Refining a minibinder against a YkgJ family protein

The target is a YkgJ family cysteine cluster protein from a Nitrospirota bacterium, or possibly one domain of it: MMILDSQRDAEVDERETLSAEQIALEIKRVFEEISPLIESFTSLVCPTCMNVCCRHKHSLYDEEDRLFLNALGVGAENNLNLDPEGPCEFLKETGCVRPRWLRPFRCTWYFCEGLLKYMPEASGKRYREMVKKLNDLIELRKKLLSIKKAPL

The starting design is a 94-residue minibinder: MRYARVRLLLIDPNDRPSERDVRAEVEELEDRDGDPYLRLEFEVEDDDTGRTYYAFAPAYLDDDGNYVGQGNVEEDDDGPYQLFVLDVEFEDDN

Modelled complex:
Amino acid sequence: MMILDSQRDAEVDERETLSAEQIALEIKRVFEEISPLIESFTSLVCPTCMNVCCRHKHSLYDEEDRLFLNALGVGAENNLNLDPEGPCEFLKETGCVRPRWLRPFRCTWYFCEGLLKYMPEASGKRYREMVKKLNDLIELRKKLLSIKKAPL
Amino acid sequence: MRYARVRLLLIDPNDRPSERDVRAEVEELEDRDGDPYLRLEFEVEDDDTGRTYYAFAPAYLDDDGNYVGQGNVEEDDDGPYQLFVLDVEFEDDN
């Protein structure tokens, strides 16, 4: 019993790593919760839209995206060989083929003017719930950033 | 046209927050259930470049009586700012 306690002192660094992984898992969970809310709006508007807003330049990960994905043990590489103004490589006939948590965060917080007009008109309740979850994502991402940049 | 002073939270592409006060054009609307909400249109100046950007945000009253919403700074080259509506104070018509 007491031998196990001496091994616990070596776990301090693991607890800091688990804290960052735990925050990243919570971020992933919020992405999974917000996705059906957003898709309840976009599935009705975006298929008939004449303007393609999913462009390759918007599919690139920023520093915070990479910190999040790395904390989950997932690769976060950008493809710099595509035309930035061309369509996103992950946009297919059925929409984006990536789960929301694998997309750059911009893909979750950016809404075109058409969606910004439609969403509150269609359902103020769902819109407010979506905005609350966006705030949660922002706060969790800030928390993860502060852990990764904090000095010892 | 009705106007309001709007307090915003902006988050730039480098994740740097700032608060701004802007003068917005306000359209008062109702959703499909008859609940009121606002449509806000305003300009935002980038402190670093001095460029002016157009922005568009809906806003709803939250449980604390504050207008909340999320919009974008429209931008075609460096990516938009996230913006959040923190408060709306209507101007009186004179």

The binder lays its strands and loops against a mostly helical site. Target Trp109, Tyr110, Phe111, Leu116, Pro120 and Tyr127 offer nonpolar surface, bordered by charged Glu113, Lys117, Glu121 and Arg128. Below, residues numbered above 100 belong to the target, as does Glu64; all others are the binder's. Every structure and effect on binding comes from computation, with no experiment behind it. Each candidate is built on the current lead, initially the starting design.

The first candidate changes aspartate 31 to glutamate, proline 58 to phenylalanine and proline 80 to aspartate. Asp31 touches Glu121 and hydrogen bonds to the Gly124 backbone, Pro58 rests on Leu116, Pro120 and Tyr127, and Pro80 meets Arg106, Trp109 and Tyr110. Introduce these and you get a steep decline in predicted binding. No reliable pose emerges, so we cannot assign blame.

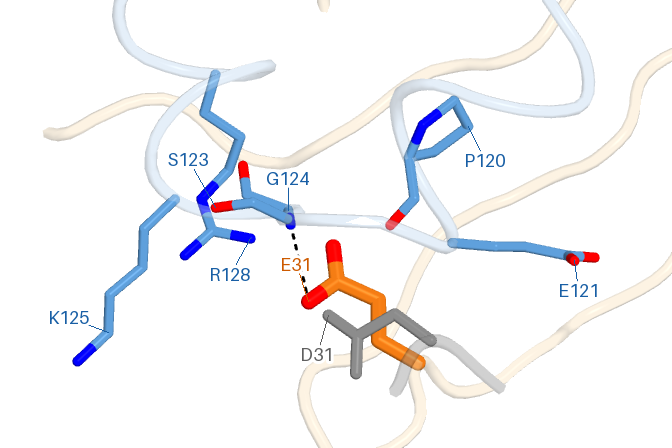
Aspartate 31 to glutamate near target Glu121 and Gly124, with the old side chain gray, the new one orange and target residues blue. Only one of the repeated predictions is pictured each time, with dashes for its possible hydrogen bonds; the discussion ignores those that don't recur across predictions.

Next come aspartate 31 to valine, arginine 32 to lysine and aspartate 76 to asparagine. Asp31 sits as before, loop residue Arg32 touches Ala122 and shares a backbone hydrogen bond with Glu121, and Asp76 has no steady partner. Predicted binding seems far weaker than for the current lead. Again the placement is too uncertain to interpret.

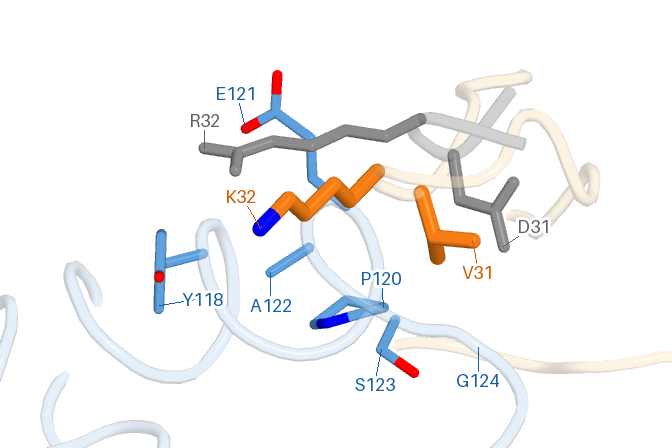
Aspartate 31 to valine and arginine 32 to lysine, overlaid on the earlier pose near target Glu121, Ala122 and Gly124.

Now take phenylalanine 56 to valine, proline 58 to threonine and glutamine 82 to serine. Phe56 covers Glu113, Leu116 and Lys117, Pro58 lies along the same strand, and Gln82 leans on Trp109. Honestly, this mutant looks like a step backward in the model. Thr58 hydrogen bonds to Tyr127, but Val56 and Ser82 scarcely reach the target and the binder shifts. The combined loss of packing may be responsible.

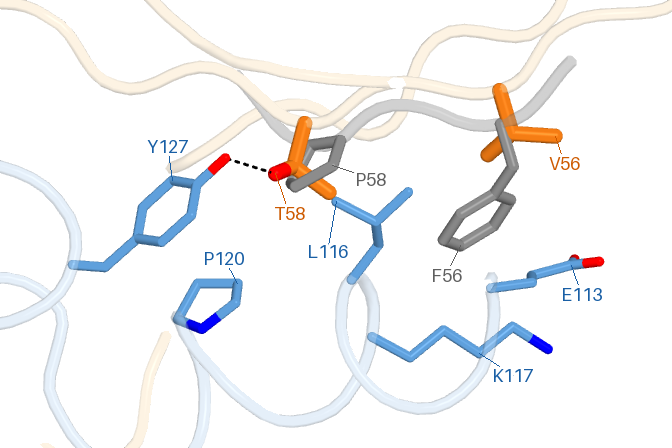
Proline 58 to threonine and phenylalanine 56 to valine, beside target Leu116, Lys117 and Tyr127.

Another candidate combines aspartate 15 to tyrosine, tyrosine 60 to arginine and aspartate 63 to tyrosine. Asp15 is near the similarly charged Glu64, Tyr60 lies against Tyr127 and Arg128, and Asp63 grazes Lys132. Together they produce much looser predicted binding, with no dependable pose. Arginine beside Arg128 could be repulsive, though that is only a guess.

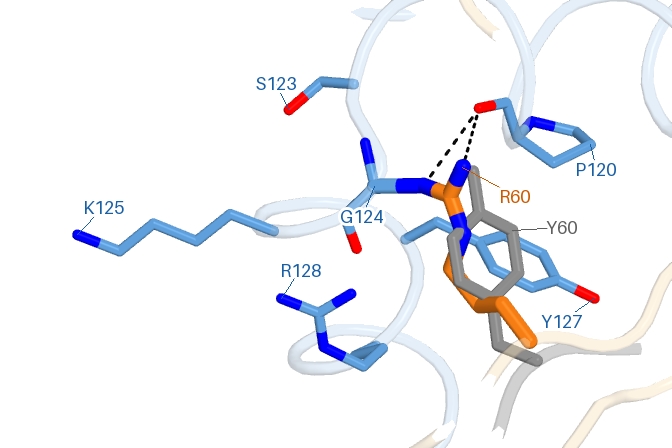
Tyrosine 60 to arginine, near target Tyr127 and Arg128.

Consider aspartate 31 to alanine alone, at the position contacting Glu121 and Gly124. What you get is an improvement in predicted binding, and this becomes the current lead. Ala31 still touches Glu121, while binder Asp33 now meets Ser123 and hydrogen bonds to the backbone of Gly124 and Lys125. A small, neutral residue probably eases repulsion from Glu121 and lets the neighboring loop settle.

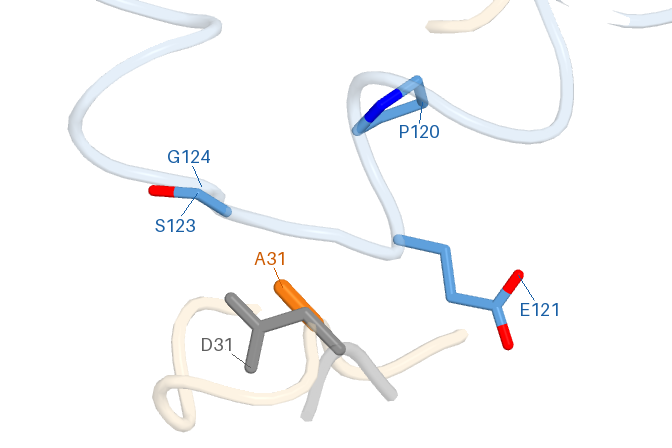
Aspartate 31 to alanine, beside target Glu121, Ser123 and Gly124.

With Ala31 in place, the changes are arginine 39 to glutamate, tyrosine 60 to phenylalanine and glutamine 70 to tyrosine. Arg39 lies against Lys117, Tyr60 touches Tyr127, Arg128 and Val131, and Gln70 hydrogen bonds to the Trp109 backbone. Modelled binding seems stronger than for the current lead, so all three carry forward. Glu39 makes a salt bridge with Lys117, and Phe60 covers Pro120, Gly124, Tyr127 and Arg128. Tyr70 keeps the hydrogen bond while nestling among Trp109, Phe111, Val131 and Leu134. Better charge pairing and nonpolar burial are both plausible, but their shares cannot be separated.

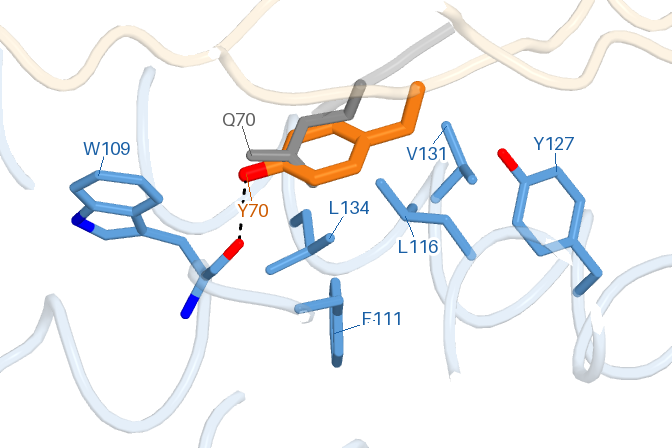
Glutamine 70 to tyrosine, among target Trp109, Phe111, Val131 and Leu134.

Then come proline 17 to glutamine, proline 58 to alanine and glycine 71 to threonine. Pro17 has no lasting contact, Pro58 sits on Leu116, Pro120 and Tyr127, and Gly71 brushes Leu116. The mutant looks like a predicted improvement and takes over as the current lead. Ala58 retains Pro120 and Tyr127, Gln17 and Thr71 touch the target only lightly, and Asp33 picks up hydrogen bonds to Ser123 and Lys125. These contacts hardly settle the cause; replacing prolines and a glycine may favor more regular strands.

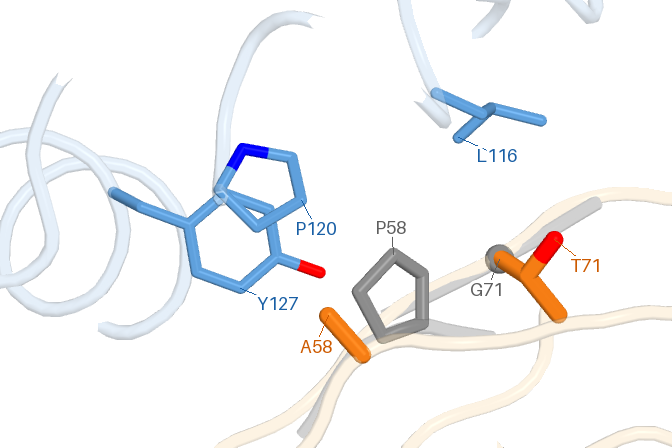
Proline 58 to alanine and glycine 71 to threonine, facing target Leu116, Pro120 and Tyr127.

The next set is arginine 32 to tyrosine, tyrosine 70 to valine and proline 80 to phenylalanine. Arg32 contacts Glu121 and Ala122, Tyr70 reaches between Trp109 and Leu134, and Pro80 rests on Trp109. The set produces looser computed binding and is dropped. Tyr32 keeps the backbone bond, but Val70 loses Trp109 and Phe111, and Phe80 finds no stable contact. I suspect the weakened hold around Trp109.

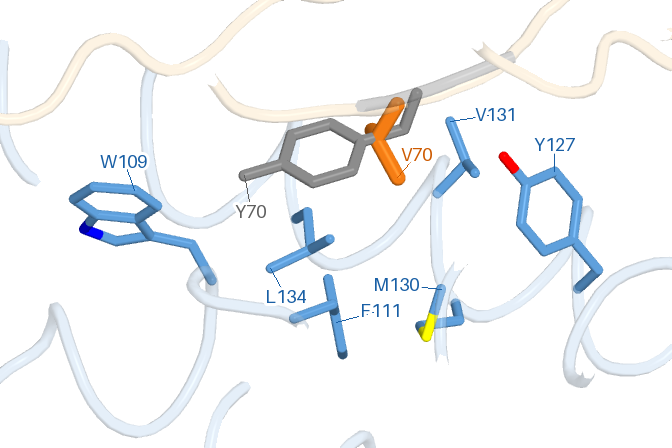
Tyrosine 70 to valine, near target Trp109, Phe111, Val131 and Leu134.

Glutamate 74 to tryptophan alters a loop residue that just skims Tyr110. Introduce it and you get essentially no shift in predicted binding, so the lead stays. The tryptophan finds no consistent partner, presumably because this position is too peripheral.

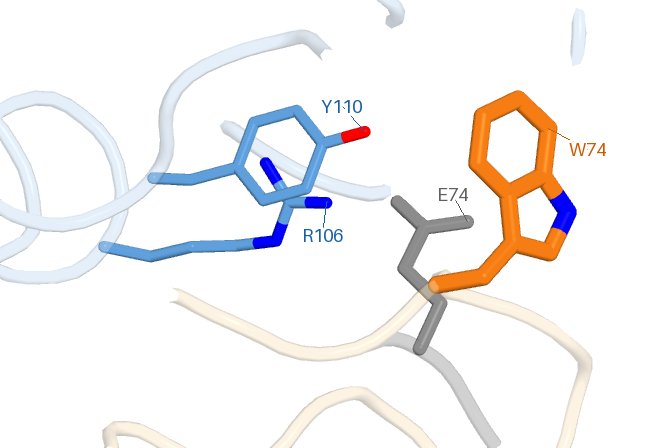
Glutamate 74 to tryptophan, near target Arg106 and Tyr110.

Phenylalanine 56 to glutamate replaces the ring over Glu113, Leu116 and Lys117. Predicted binding seems level with the current lead, which is retained. Glu56 only brushes Lys117, so the ring apparently contributes less than its contacts suggest.

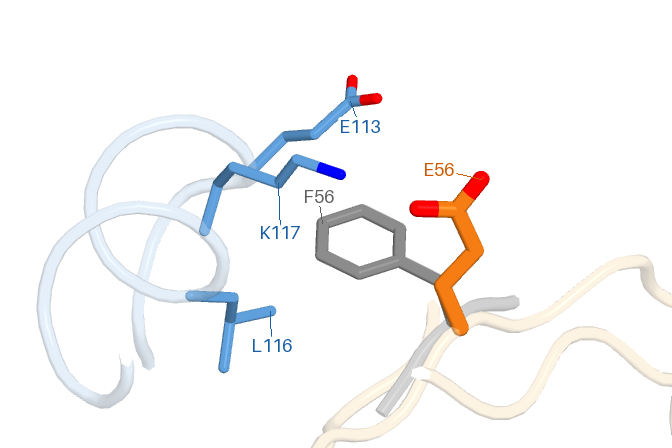
Phenylalanine 56 to glutamate, beside target Glu113, Leu116 and Lys117.

Now combine alanine 58 to valine, aspartate 62 to valine and glutamine 82 to leucine. Ala58 touches Pro120 and Tyr127, Asp62 forms a salt bridge with Lys132, and Gln82 meets Trp109. In the model this looks like a big step backward. Val58 keeps its partners and Leu82 adds Ile138, but the salt bridge disappears and binder Val68 leaves Arg128 and Val131. The lost charge pair or extra bulk at 58 could explain it.

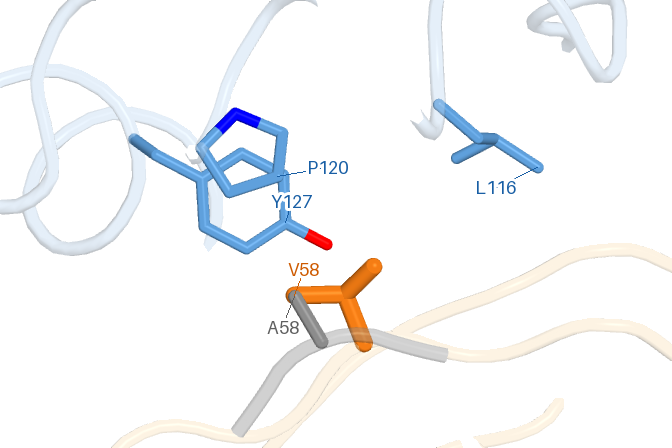
Alanine 58 to valine, facing target Pro120 and Tyr127.

Arginine 32 to methionine revisits the loop against Glu121 and Ala122. It produces equivalent predicted binding and is not kept. The backbone hydrogen bond to Glu121 survives, suggesting that the positive charge matters little.

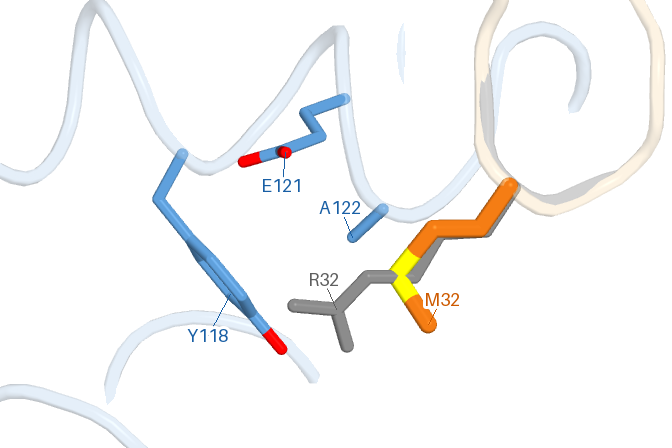
Arginine 32 to methionine, beside target Glu121 and Ala122.

Next are isoleucine 11 to valine, aspartate 15 to glycine and arginine 32 to aspartate. Their present partners are, respectively, Ile138, Glu64, and Glu121 with Ala122. You get no real shift in computed binding, and the lead stands. Val11 still reaches Ile138, Gly15 removes a like charge near Glu64, and Asp32 adds one near Glu121 while keeping its backbone bond. These effects may be small or may cancel.

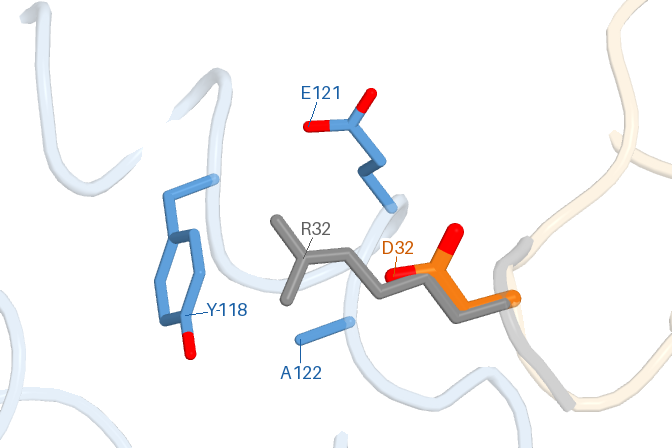
Arginine 32 to aspartate, beside target Glu121 and Ala122.

Another candidate carries aspartate 15 to threonine, phenylalanine 56 to leucine and tyrosine 81 to valine. Asp15 abuts Glu64, Phe56 spans Glu113, Leu116 and Lys117, and Tyr81 makes no steady contact. Expected binding seems level with the current lead, so none is adopted. Thr15 hydrogen bonds to Glu64, Leu56 holds only Lys117, and Val81 grazes Trp109, apparently all minor adjustments.

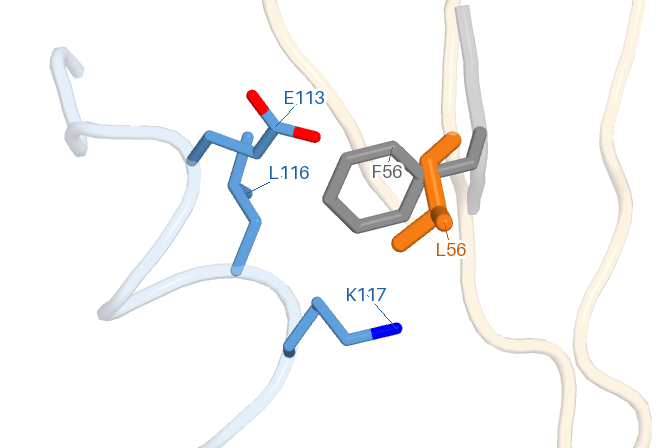
Phenylalanine 56 to leucine, near target Glu113, Leu116 and Lys117.

Phenylalanine 60 to leucine changes the residue lying across Pro120, Gly124, Tyr127 and Arg128. Honestly, this one looks like a major step backward in predicted binding. Leu60 loses Pro120 while keeping the others. Since nothing else is changed, the likely lesson is that this patch needs a broad, flat ring, and greasiness alone is insufficient.

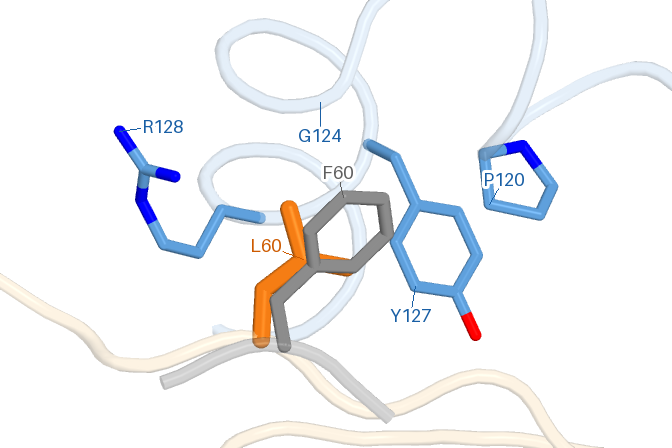
Phenylalanine 60 to leucine, against target Pro120, Gly124, Tyr127 and Arg128.

Glutamine 82 to asparagine shortens the side chain resting on Trp109. It produces equivalent modelled binding, leaving the lead in place. Asn82 touches both Trp109 and Ile138, so glutamine's length seems unnecessary.

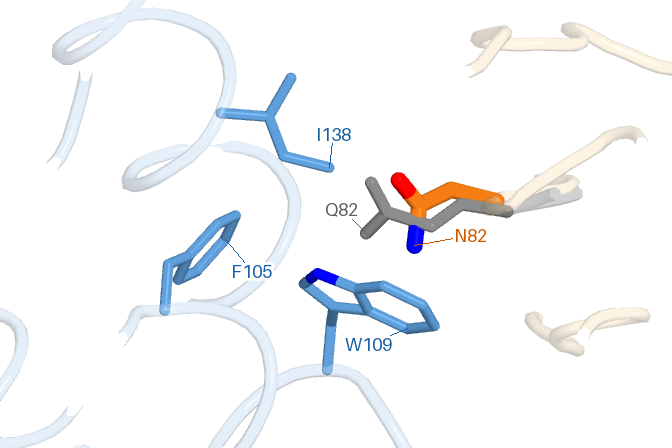
Glutamine 82 to asparagine, near target Trp109 and Ile138.

Glutamine 82 to isoleucine makes that same Trp109 contact nonpolar. Introduce it and predicted binding stays about where it was, so Gln82 remains. Ile82 also reaches Ile138, but Tyr70 loses its packing against Trp109, perhaps offsetting any benefit.

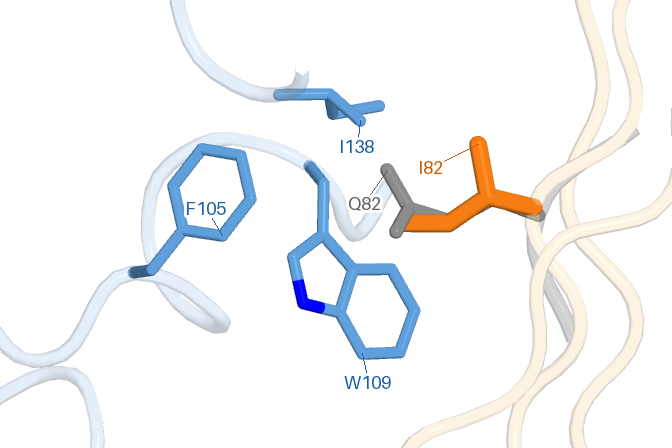
Glutamine 82 to isoleucine, near target Trp109 and Ile138.

Then take alanine 31 to proline, phenylalanine 56 to isoleucine and glutamine 82 to arginine. Ala31 touches Glu121, Phe56 covers Glu113, Leu116 and Lys117, and Gln82 meets Trp109. Predicted binding seems far weaker than for the current lead, and no trustworthy pose results. Proline might distort its strand, or arginine might crowd Trp109; neither is isolated.

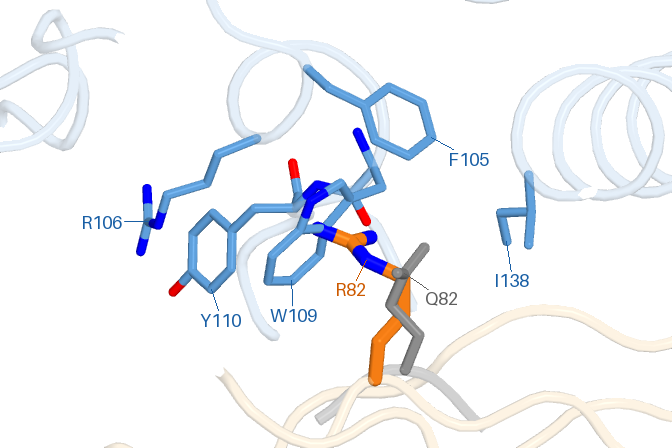
Glutamine 82 to arginine, overlaid on the earlier pose near target Trp109 and Ile138.

The best design overall therefore carries Gln17, Ala31, Glu39, Ala58, Phe60, Tyr70 and Thr71. Its interface is confidently modelled, and its predicted binding is far better than at the start.

Its sequence is: MRYARVRLLLIDPNDRQSERDVRAEVEELEARDGDPYLELEFEVEDDDTGRTYYAFAAAFLDDDGNYVGYTNVEEDDDGPYQLFVLDVEFEDDN

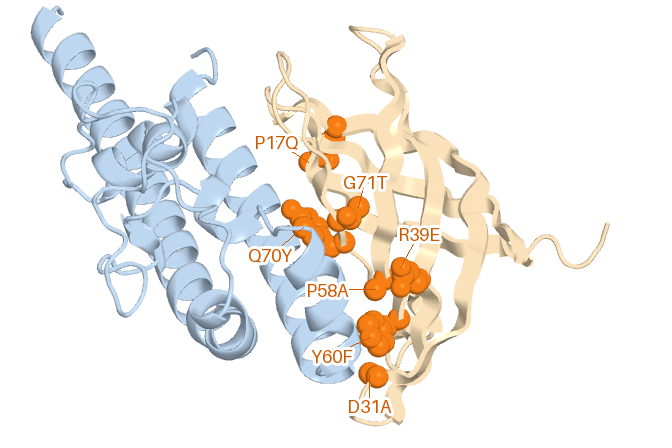
The final complex, with the target pale blue, the binder pale orange and side chains that differ from the start as orange spheres.

For this target, the predictions favor an aromatic ring at binder position 60, over Pro120 and Tyr127, and a small, neutral residue at 31, beside Glu121. Single changes support both. Evidence from combined changes also favors tyrosine at 70, reaching Trp109, Phe111, Val131 and Leu134, and alanine at 58. Around this core, the favored design pairs acids with target bases (Glu39 with Lys117, Asp35 with Arg128, Asp62 with Lys132), while Asp33 hydrogen bonds along Ser123 to Lys125.

Positions 32, 56, 74 and 82 accept some substitutions with no predicted gain or loss. The predictions argue against leucine at 60 and aspartate at 31. More tentatively, they discourage anything larger than alanine at 31 or 58, shrinking Tyr70, and giving up the salt bridge to Lys132.